The target is a bacterial SCP orthologue domain-containing protein from Actinomycetes, or possibly one domain of it.

Target sequence: MKHLHGPELSAEARRGVEKVAPWVRSPDDQPRPPRADVAAAVRLSLKVLEELAPGHSVEVRVPPFGAIQCIAGLEHRRGTPPNVVQCSPLTWLRLVVGEEDFFGSDADTSGTRASSIAEHLPLFRI

Starting nanobody, numbered sequentially along the chain: EVQLVESGGRLVRTGGSLRLSCAASGSTSSLHKMGWFRQAPGKEREVVALIKLSDDRTWHADFVKGRFTISRDNAKNTVYLQMNSLKPEDTAVYYCAAFRPGKKDGYWGQGTQVTVSS

Predicted structure:
């Protein structure tokens, strides 16, 4: 995992997402990329969202590759996080590039603020 | 193709109730989720409620706090929004939307105006 930020993070995330883009655009017609390439694309794009919308009110989980907290507002107190978005790596990357609409996707959302991430999607035009 | 037609929007007093309807026609068998969104003047469109068509699982935004309930009539391809305890801040154009699995664009109705007066 790299400690990138700002323009360097955005550039690296774009490159990682572009590397897997044929599969992301046409998952039924393209072979799944190597696990490492999918993992990098997911982790880097999650960090882009974390920088774009910093905060602790929503958790975005993309198992098995990563999770972040984002979106300004009240932090969930001790216990379970109240606002979670969870989705597969493919669904996440499709949201990232705008091949899928957040509200029509199969992302699992819980808590009333989880949909706030939709205002920041897509992350890239590729 | 799918067409969505909203109805039921009107002027109501604070504390009142209203039921919105959305009739879907066309190739509706491809849809997996429907919902209600709203847009007040000068504000961004926001999600109000969603319903998953396979199992009727629902989701509601926090700002409706149990005041609004989404439901549907599968036999009529119709989705409803029951709106209770209406407040002036609920004033907006309400849009019905429908989504196919894995597609980037949804279908949208033309909207129905809800106005809540004090």
């Amino acid at each position: 995992m790299k400690h990138l930020h700002g323009p360097e993070l955005s550039a690296e995330a774009r490159r990682g997402v572009e590397k897997v883009a044929p599969w992301v655009r046409s998952p039924d017609d393209q072979p799944r990329p190597p696990r490492a390439d999918v993992a990098a694309a997911v982790r880097l794009s999650l960090k882009v969202l974390e920088e774009l919308a910093p905060g602790h009110s929503v958790e975005v989980r993309v198992p098995p590759f990563g999770a972040i907290q984002c979106i300004a507002g009240l932090e969930h107190r001790r216990g379970t996080p109240p606002n979670v978005v969870q989705c597969s790596p493919l669904t996440w990357l499709r949201l990232v590039v705008g091949e899928e609409d957040f509200f029509g996707s199969d992302a699992d959302t819980s808590g009333t603020r989880a949909s706030s991430i939709a205002e920041h999607l897509p992350l890239f035009r590729i | 193709e799918v067409q969505l037609v909203e109805s039921g929007g009107r002027l109501v007093r604070t504390g009142g109730s209203l039921r919105l309807s959305c009739a879907a026609s066309g190739s509706t068998s491809s849809l997996h989720k429907m919902g209600w969104f709203r847009q007040a003047p000068g504000k961004e469109r926001e999600v109000v409620a969603l319903i998953k068509l396979s199992d009727d699982r629902t989701w509601h935004a926090d700002f409706v706090k149990g005041r609004f309930t989404i439901s549907r009539d599968n036999a009529k391809n119709t989705v409803y929004l029951q709106m209770n305890s209406l407040k002036p801040e609920d004033t907006a154009v309400y849009y019905c939307a429908a989504f196919r699995p894995g597609k980037k664009d949804g279908y949208w109705g033309q909207g129905t105006q809800v106005t809540v007066s004090s």

All structures and binding effects here are computed rather than measured, and may be mistaken.

Round 1 changes binder Pro101 to Leu in CDR3, and predicted affinity goes up sharply. The proline has no steady contact with the target, whereas the leucine rests against target Asp106. Binder Gly102 gains a backbone hydrogen bond with target Gly104, while binder His32 loses its bond to that residue. Removing the proline ring may let the loop settle closer to the target. This variant becomes the parent sequence.

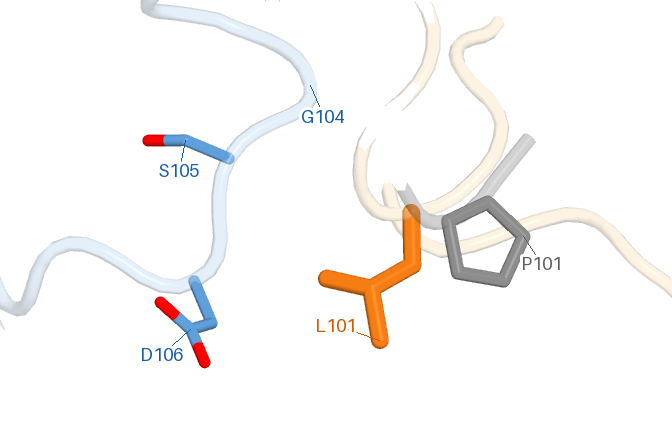
Pro101 to Leu, with the old side chain gray, the new one orange, and target Gly104, Ser105 and Asp106 blue. Each close-up shows one of several predicted models, with close polar atoms joined by dashes; the text follows the consensus of the predictions, so the two can differ.

Round 2 combines binder Trp59 to Thr in CDR2 with Phe99 to Tyr in CDR3. Binding is expected to increase relative to the parent sequence. The tryptophan lies against target Thr112, while the smaller threonine only grazes target Thr109. The tyrosine keeps the phenylalanine's contacts with target Asp101, Phe103 and Gly104, and binder Leu101 now also reaches target Ser105. Neither change can be credited alone, and both are carried forward.

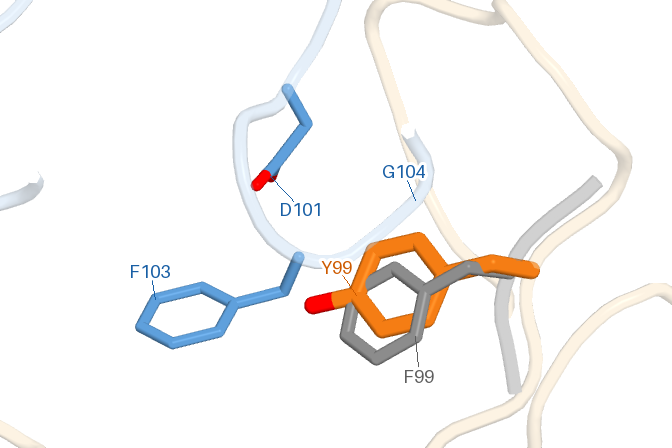
Phe99 to Tyr, with target Asp101, Phe103 and Gly104.

In round 3, binder Tyr99 to Ser probably lowers affinity greatly, according to the model. The tyrosine spans target Asp101, Phe103 and Gly104, and the serine variant cannot be placed reliably on the target. Serine is presumably too small to replace the ring's broad surface. Tyrosine stays.

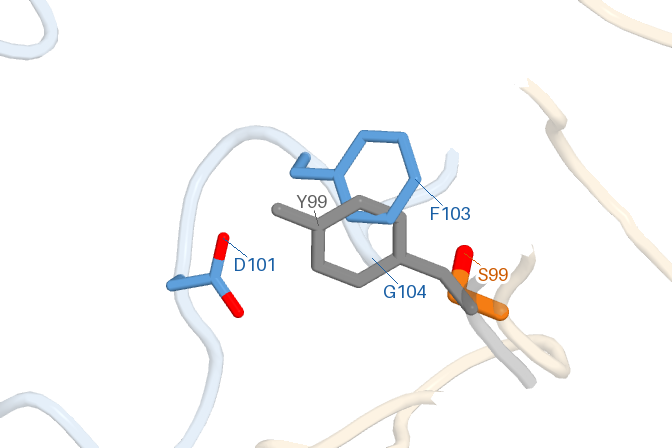
Tyr99 to Ser, beside target Asp101, Phe103 and Gly104.

Round 4 incorporates binder Leu50 to Phe in CDR2, which is predicted to reduce affinity substantially. Both side chains touch target Phe103, so the contacts do not explain the loss. A larger, stiffer ring may fit poorly among the binder residues already surrounding that phenylalanine. Leucine is kept.

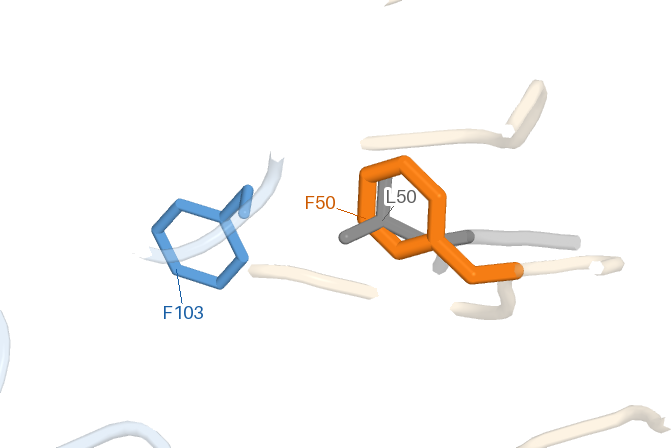
Leu50 to Phe, with target Phe103.

Following binder Lys104 to Leu in round 5, the target is expected to be bound far worse than by the parent sequence. This CDR3 lysine lies along target Glu99, whereas leucine meets target Glu100. Binder Leu101 also loses contact with target Ser105, and binder Lys103 loses its backbone hydrogen bond with target Asp101. An uncharged, oily side chain seems a poor match for this acidic stretch. The change is dropped.

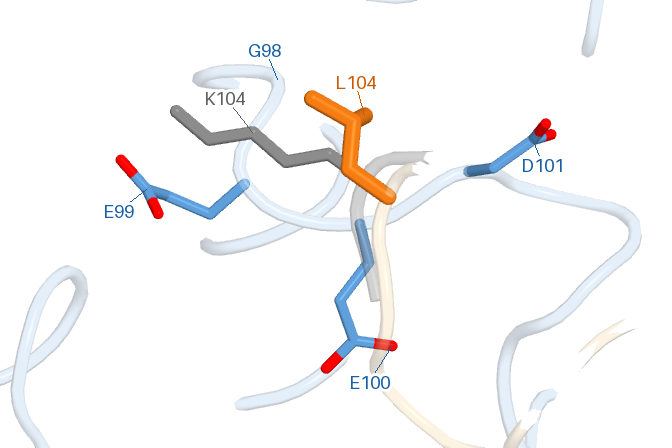
Lys104 to Leu, with target Gly98, Glu99, Glu100 and Asp101.

For predicted binding, round 6's change of binder Lys103 to Glu is roughly neutral. The lysine, also in CDR3, bonds backbone to backbone with target Asp101, while the glutamate only brushes target Glu99, Glu100 and Asp101. The bond between binder Gly102 and target Gly104 disappears too. These losses do not account for a level result, but tolerance of a charge reversal suggests that this side chain matters little. The parent sequence stands.

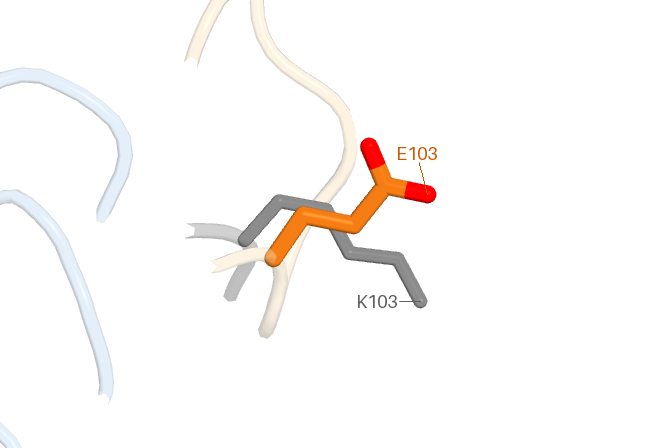
Lys103 to Glu, with no target residue near enough to be drawn.

Round 7 changes binder Lys104 to Asn, and predicted affinity goes down. As with leucine, the contact shifts from target Glu99 to Glu100. Binder Leu101 leaves target Ser105, and binder Gly102 loses its bond with target Gly104. Polarity alone apparently cannot replace lysine's reach and positive charge, and lysine remains.

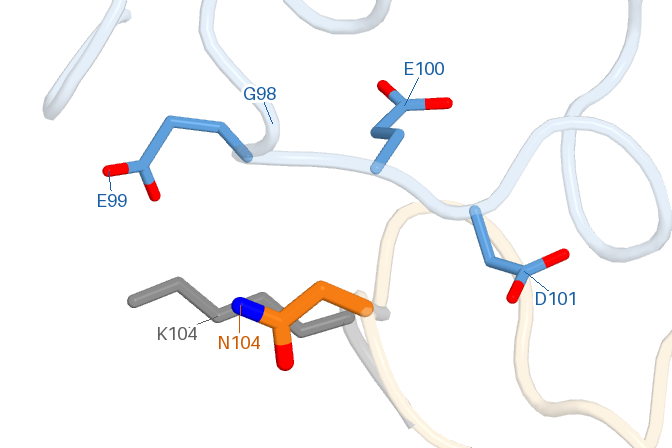
Lys104 to Asn, near target Gly98, Glu99, Glu100 and Asp101.

With binder His32 to Tyr in round 8, binding is expected to increase relative to the parent sequence. At this stage the CDR1 histidine hydrogen-bonds to the backbone of target Ser105. Tyrosine trades that bond for packing against target Gly104 and Asp106. Glycine leaves the backbone accessible, and covering it with a larger ring may be worth more than the lost bond. The tyrosine joins the parent sequence.

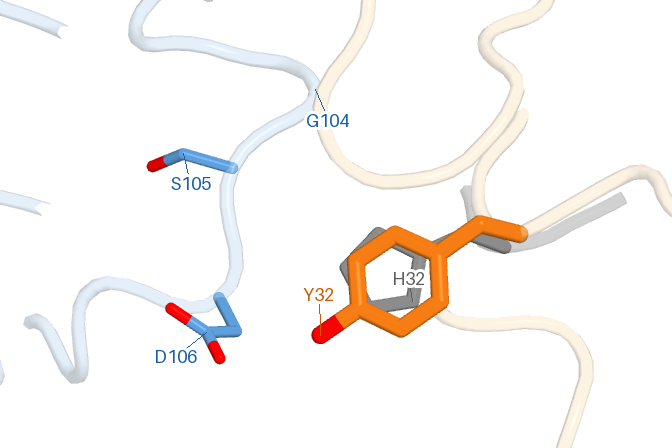
His32 to Tyr, with target Gly104, Ser105 and Asp106.

In round 9, the model indicates that binder Leu101 to Ile probably lowers affinity by a wide margin. Leucine touches target Ser105 and Asp106, but isoleucine keeps only the latter. Binder Gly102, Lys103 and Lys104 lose their backbone bonds with target Gly104, Asp101 and Glu99, respectively. The two side chains are equal in size, so isoleucine's branching next to the backbone may be what disturbs the loop. Leucine is retained.

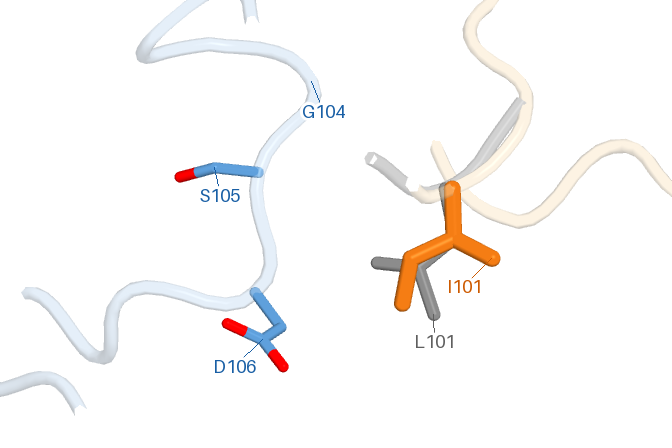
Leu101 to Ile, beside target Gly104, Ser105 and Asp106.

Incorporating binder Lys104 to Trp in round 10 is predicted to reduce affinity severely. In the current parent sequence, the lysine engages target Glu99 through packing, a backbone hydrogen bond and a salt bridge. The tryptophan variant has no dependable bound arrangement. Its bulky, neutral ring cannot supply the charge pairing, which may contribute to the loss. It is set aside.

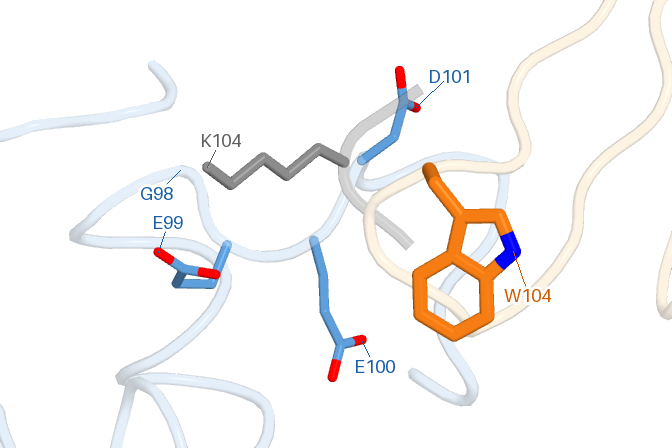
Lys104 to Trp, laid onto the earlier design's pose, with target Gly98, Glu99, Glu100 and Asp101.

Round 11 pairs binder Tyr99 to Phe with Lys104 to Val, after which the target is predicted to be bound much worse than by the parent sequence. Phenylalanine keeps contact with target Phe103 and Gly104 but not Asp101. Valine still touches target Glu99, without the salt bridge or backbone bond. Binder Lys33 also loses its bond to the backbone of target Ser105, and binder Arg57 its salt bridge with target Asp108. Earlier rounds cast suspicion on removing the lysine, but the two effects cannot be separated here. Neither change is kept.

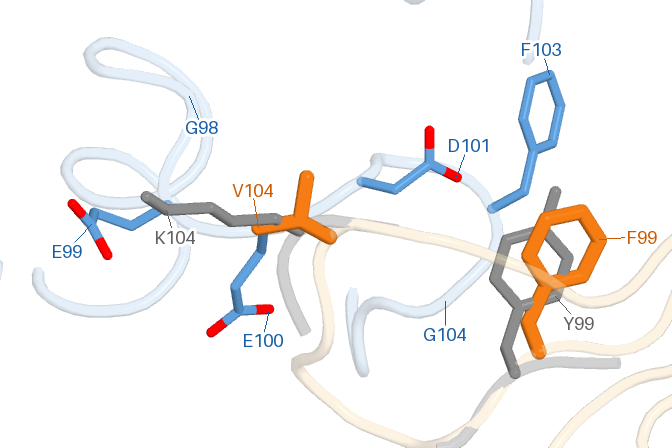
Lys104 to Val and Tyr99 to Phe, with target Gly98 through Asp101, Phe103 and Gly104.

As far as modelled binding goes, binder Arg57 to Lys in round 12 is about neutral. Either residue at this CDR2 position forms a salt bridge with target Asp108, suggesting that the two positive groups serve similarly. Binder Lys104 loses its backbone bond with target Glu99 at no evident net cost. The parent sequence keeps arginine.

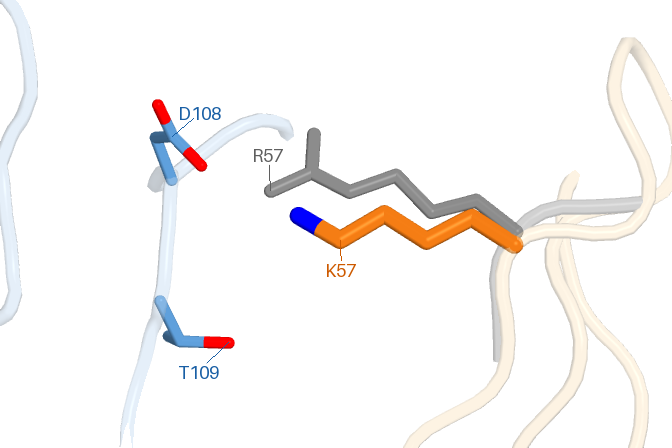
Arg57 to Lys, with target Asp108 and Thr109.

Round 13 changes binder Tyr99 to Asp and Leu101 to Gln, and predicted affinity falls steeply. The original pair covers target Asp101 and Phe103 through Asp106, while the variant finds no convincing placement. Lost nonpolar surface and a new negative charge near an acidic loop could both contribute. Both changes are discarded.

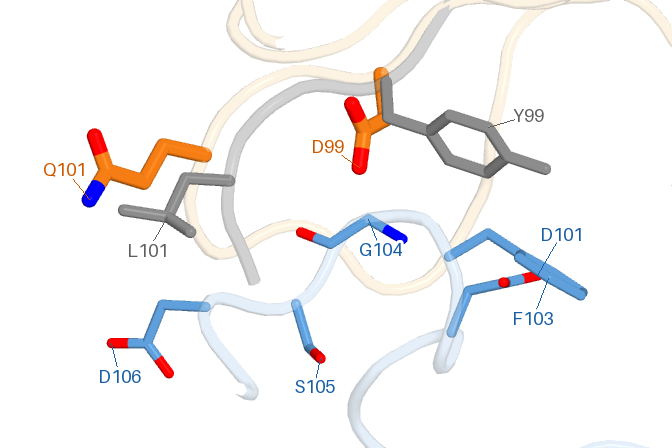
Tyr99 to Asp and Leu101 to Gln, laid onto the earlier design's pose, with target Asp101 and Phe103 through Asp106.

With binder Gly102 to Glu in round 14, binding is expected to decrease markedly relative to the parent sequence. The glycine's backbone hydrogen-bonds to target Arg94 and to the backbone of target Gly104. The variant docks differently, with its glutamate against target Arg125. The original arrangement may leave no room for this side chain, or may need a backbone bend that favors glycine. Glycine stays.

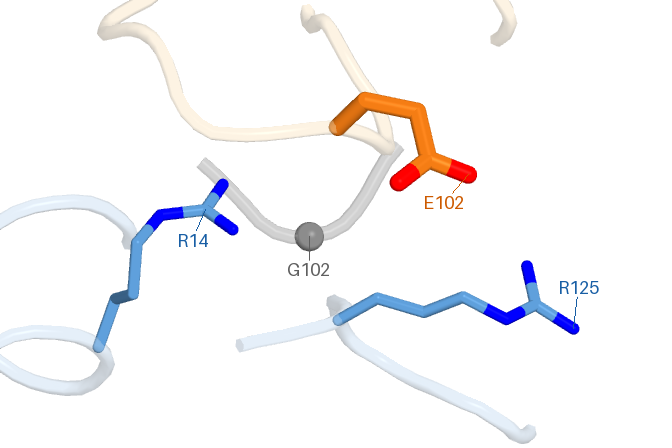
Gly102 to Glu, with the old binder laid onto the new pose beside target Arg14 and Arg125.

In round 15, binder Tyr99 to Phe together with Leu101 to Pro probably lowers affinity greatly, per the model. Tyrosine and leucine lie along the target loop between Asp101 and Asp106, and restoring the starting residues leaves the binding mode uncertain. Round 1 points to proline as a likely cause, though the phenylalanine's share is unknown. The parent sequence is unchanged.

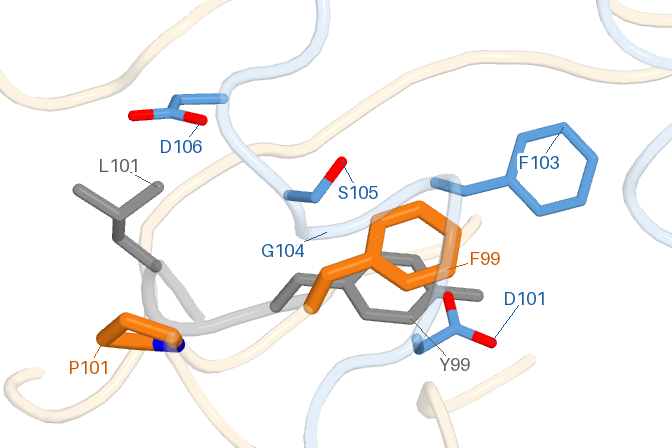
Tyr99 to Phe and Leu101 to Pro, with target Asp101 and Phe103 through Asp106.

Round 16 incorporates binder Leu101 to Lys and Lys104 to His, which together are predicted to reduce affinity sharply. In the parent sequence, leucine rests on target Ser105 and Asp106, and lysine pairs with target Glu99. The variant yields no trustworthy complex, so neither change can be singled out. A positive charge elsewhere in CDR3 apparently does not make up for what is removed, and neither change is adopted.

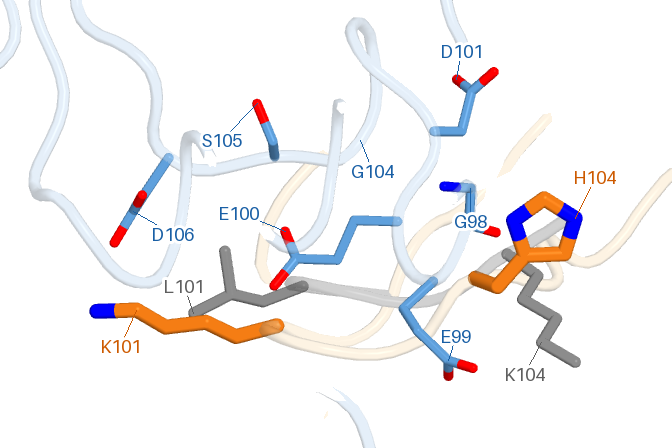
Lys104 to His and Leu101 to Lys, with target Gly98 through Asp101 and Gly104 through Asp106.

The best design overall comes from round 8 and carries His32 to Tyr, Trp59 to Thr, Phe99 to Tyr and Pro101 to Leu. It is predicted to bind far better than the starting nanobody, with a confidently modelled interface.

Final sequence: EVQLVESGGRLVRTGGSLRLSCAASGSTSSLYKMGWFRQAPGKEREVVALIKLSDDRTTHADFVKGRFTISRDNAKNTVYLQMNSLKPEDTAVYYCAAYRLGKKDGYWGQGTQVTVSS

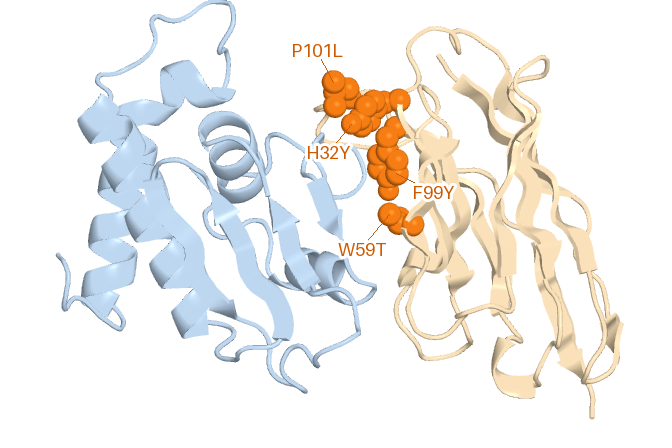
The final complex, with the target pale blue, the binder pale orange, and side chains that differ from the start as orange spheres.

The predictions favor a binder whose CDR3 follows the target's acidic loop from Glu99 to Asp106, combining side-chain packing with backbone hydrogen bonds. On the binder, they favor an aromatic ring at 99, leucine at 101, glycine at 102 and lysine at 104, the last facing target Glu99. Binder Tyr32 adds cover over target Gly104 and Asp106. Binder Thr59 and Tyr99 are supported over their starting residues only as a pair.

Around this core, binder Phe37, Val47 and Leu50 give target Phe103 a nonpolar seat. Binder Lys33 bonds to the target loop's backbone and binder Asp62 to target Thr112, though neither is varied here. Arginine or lysine at binder position 57 suits target Asp108, and binder position 103 tolerates either lysine or glutamate.

The predictions argue against serine at binder position 99, proline or isoleucine at 101, glutamate at 102, uncharged replacements at 104 and the bulkier phenylalanine at 50.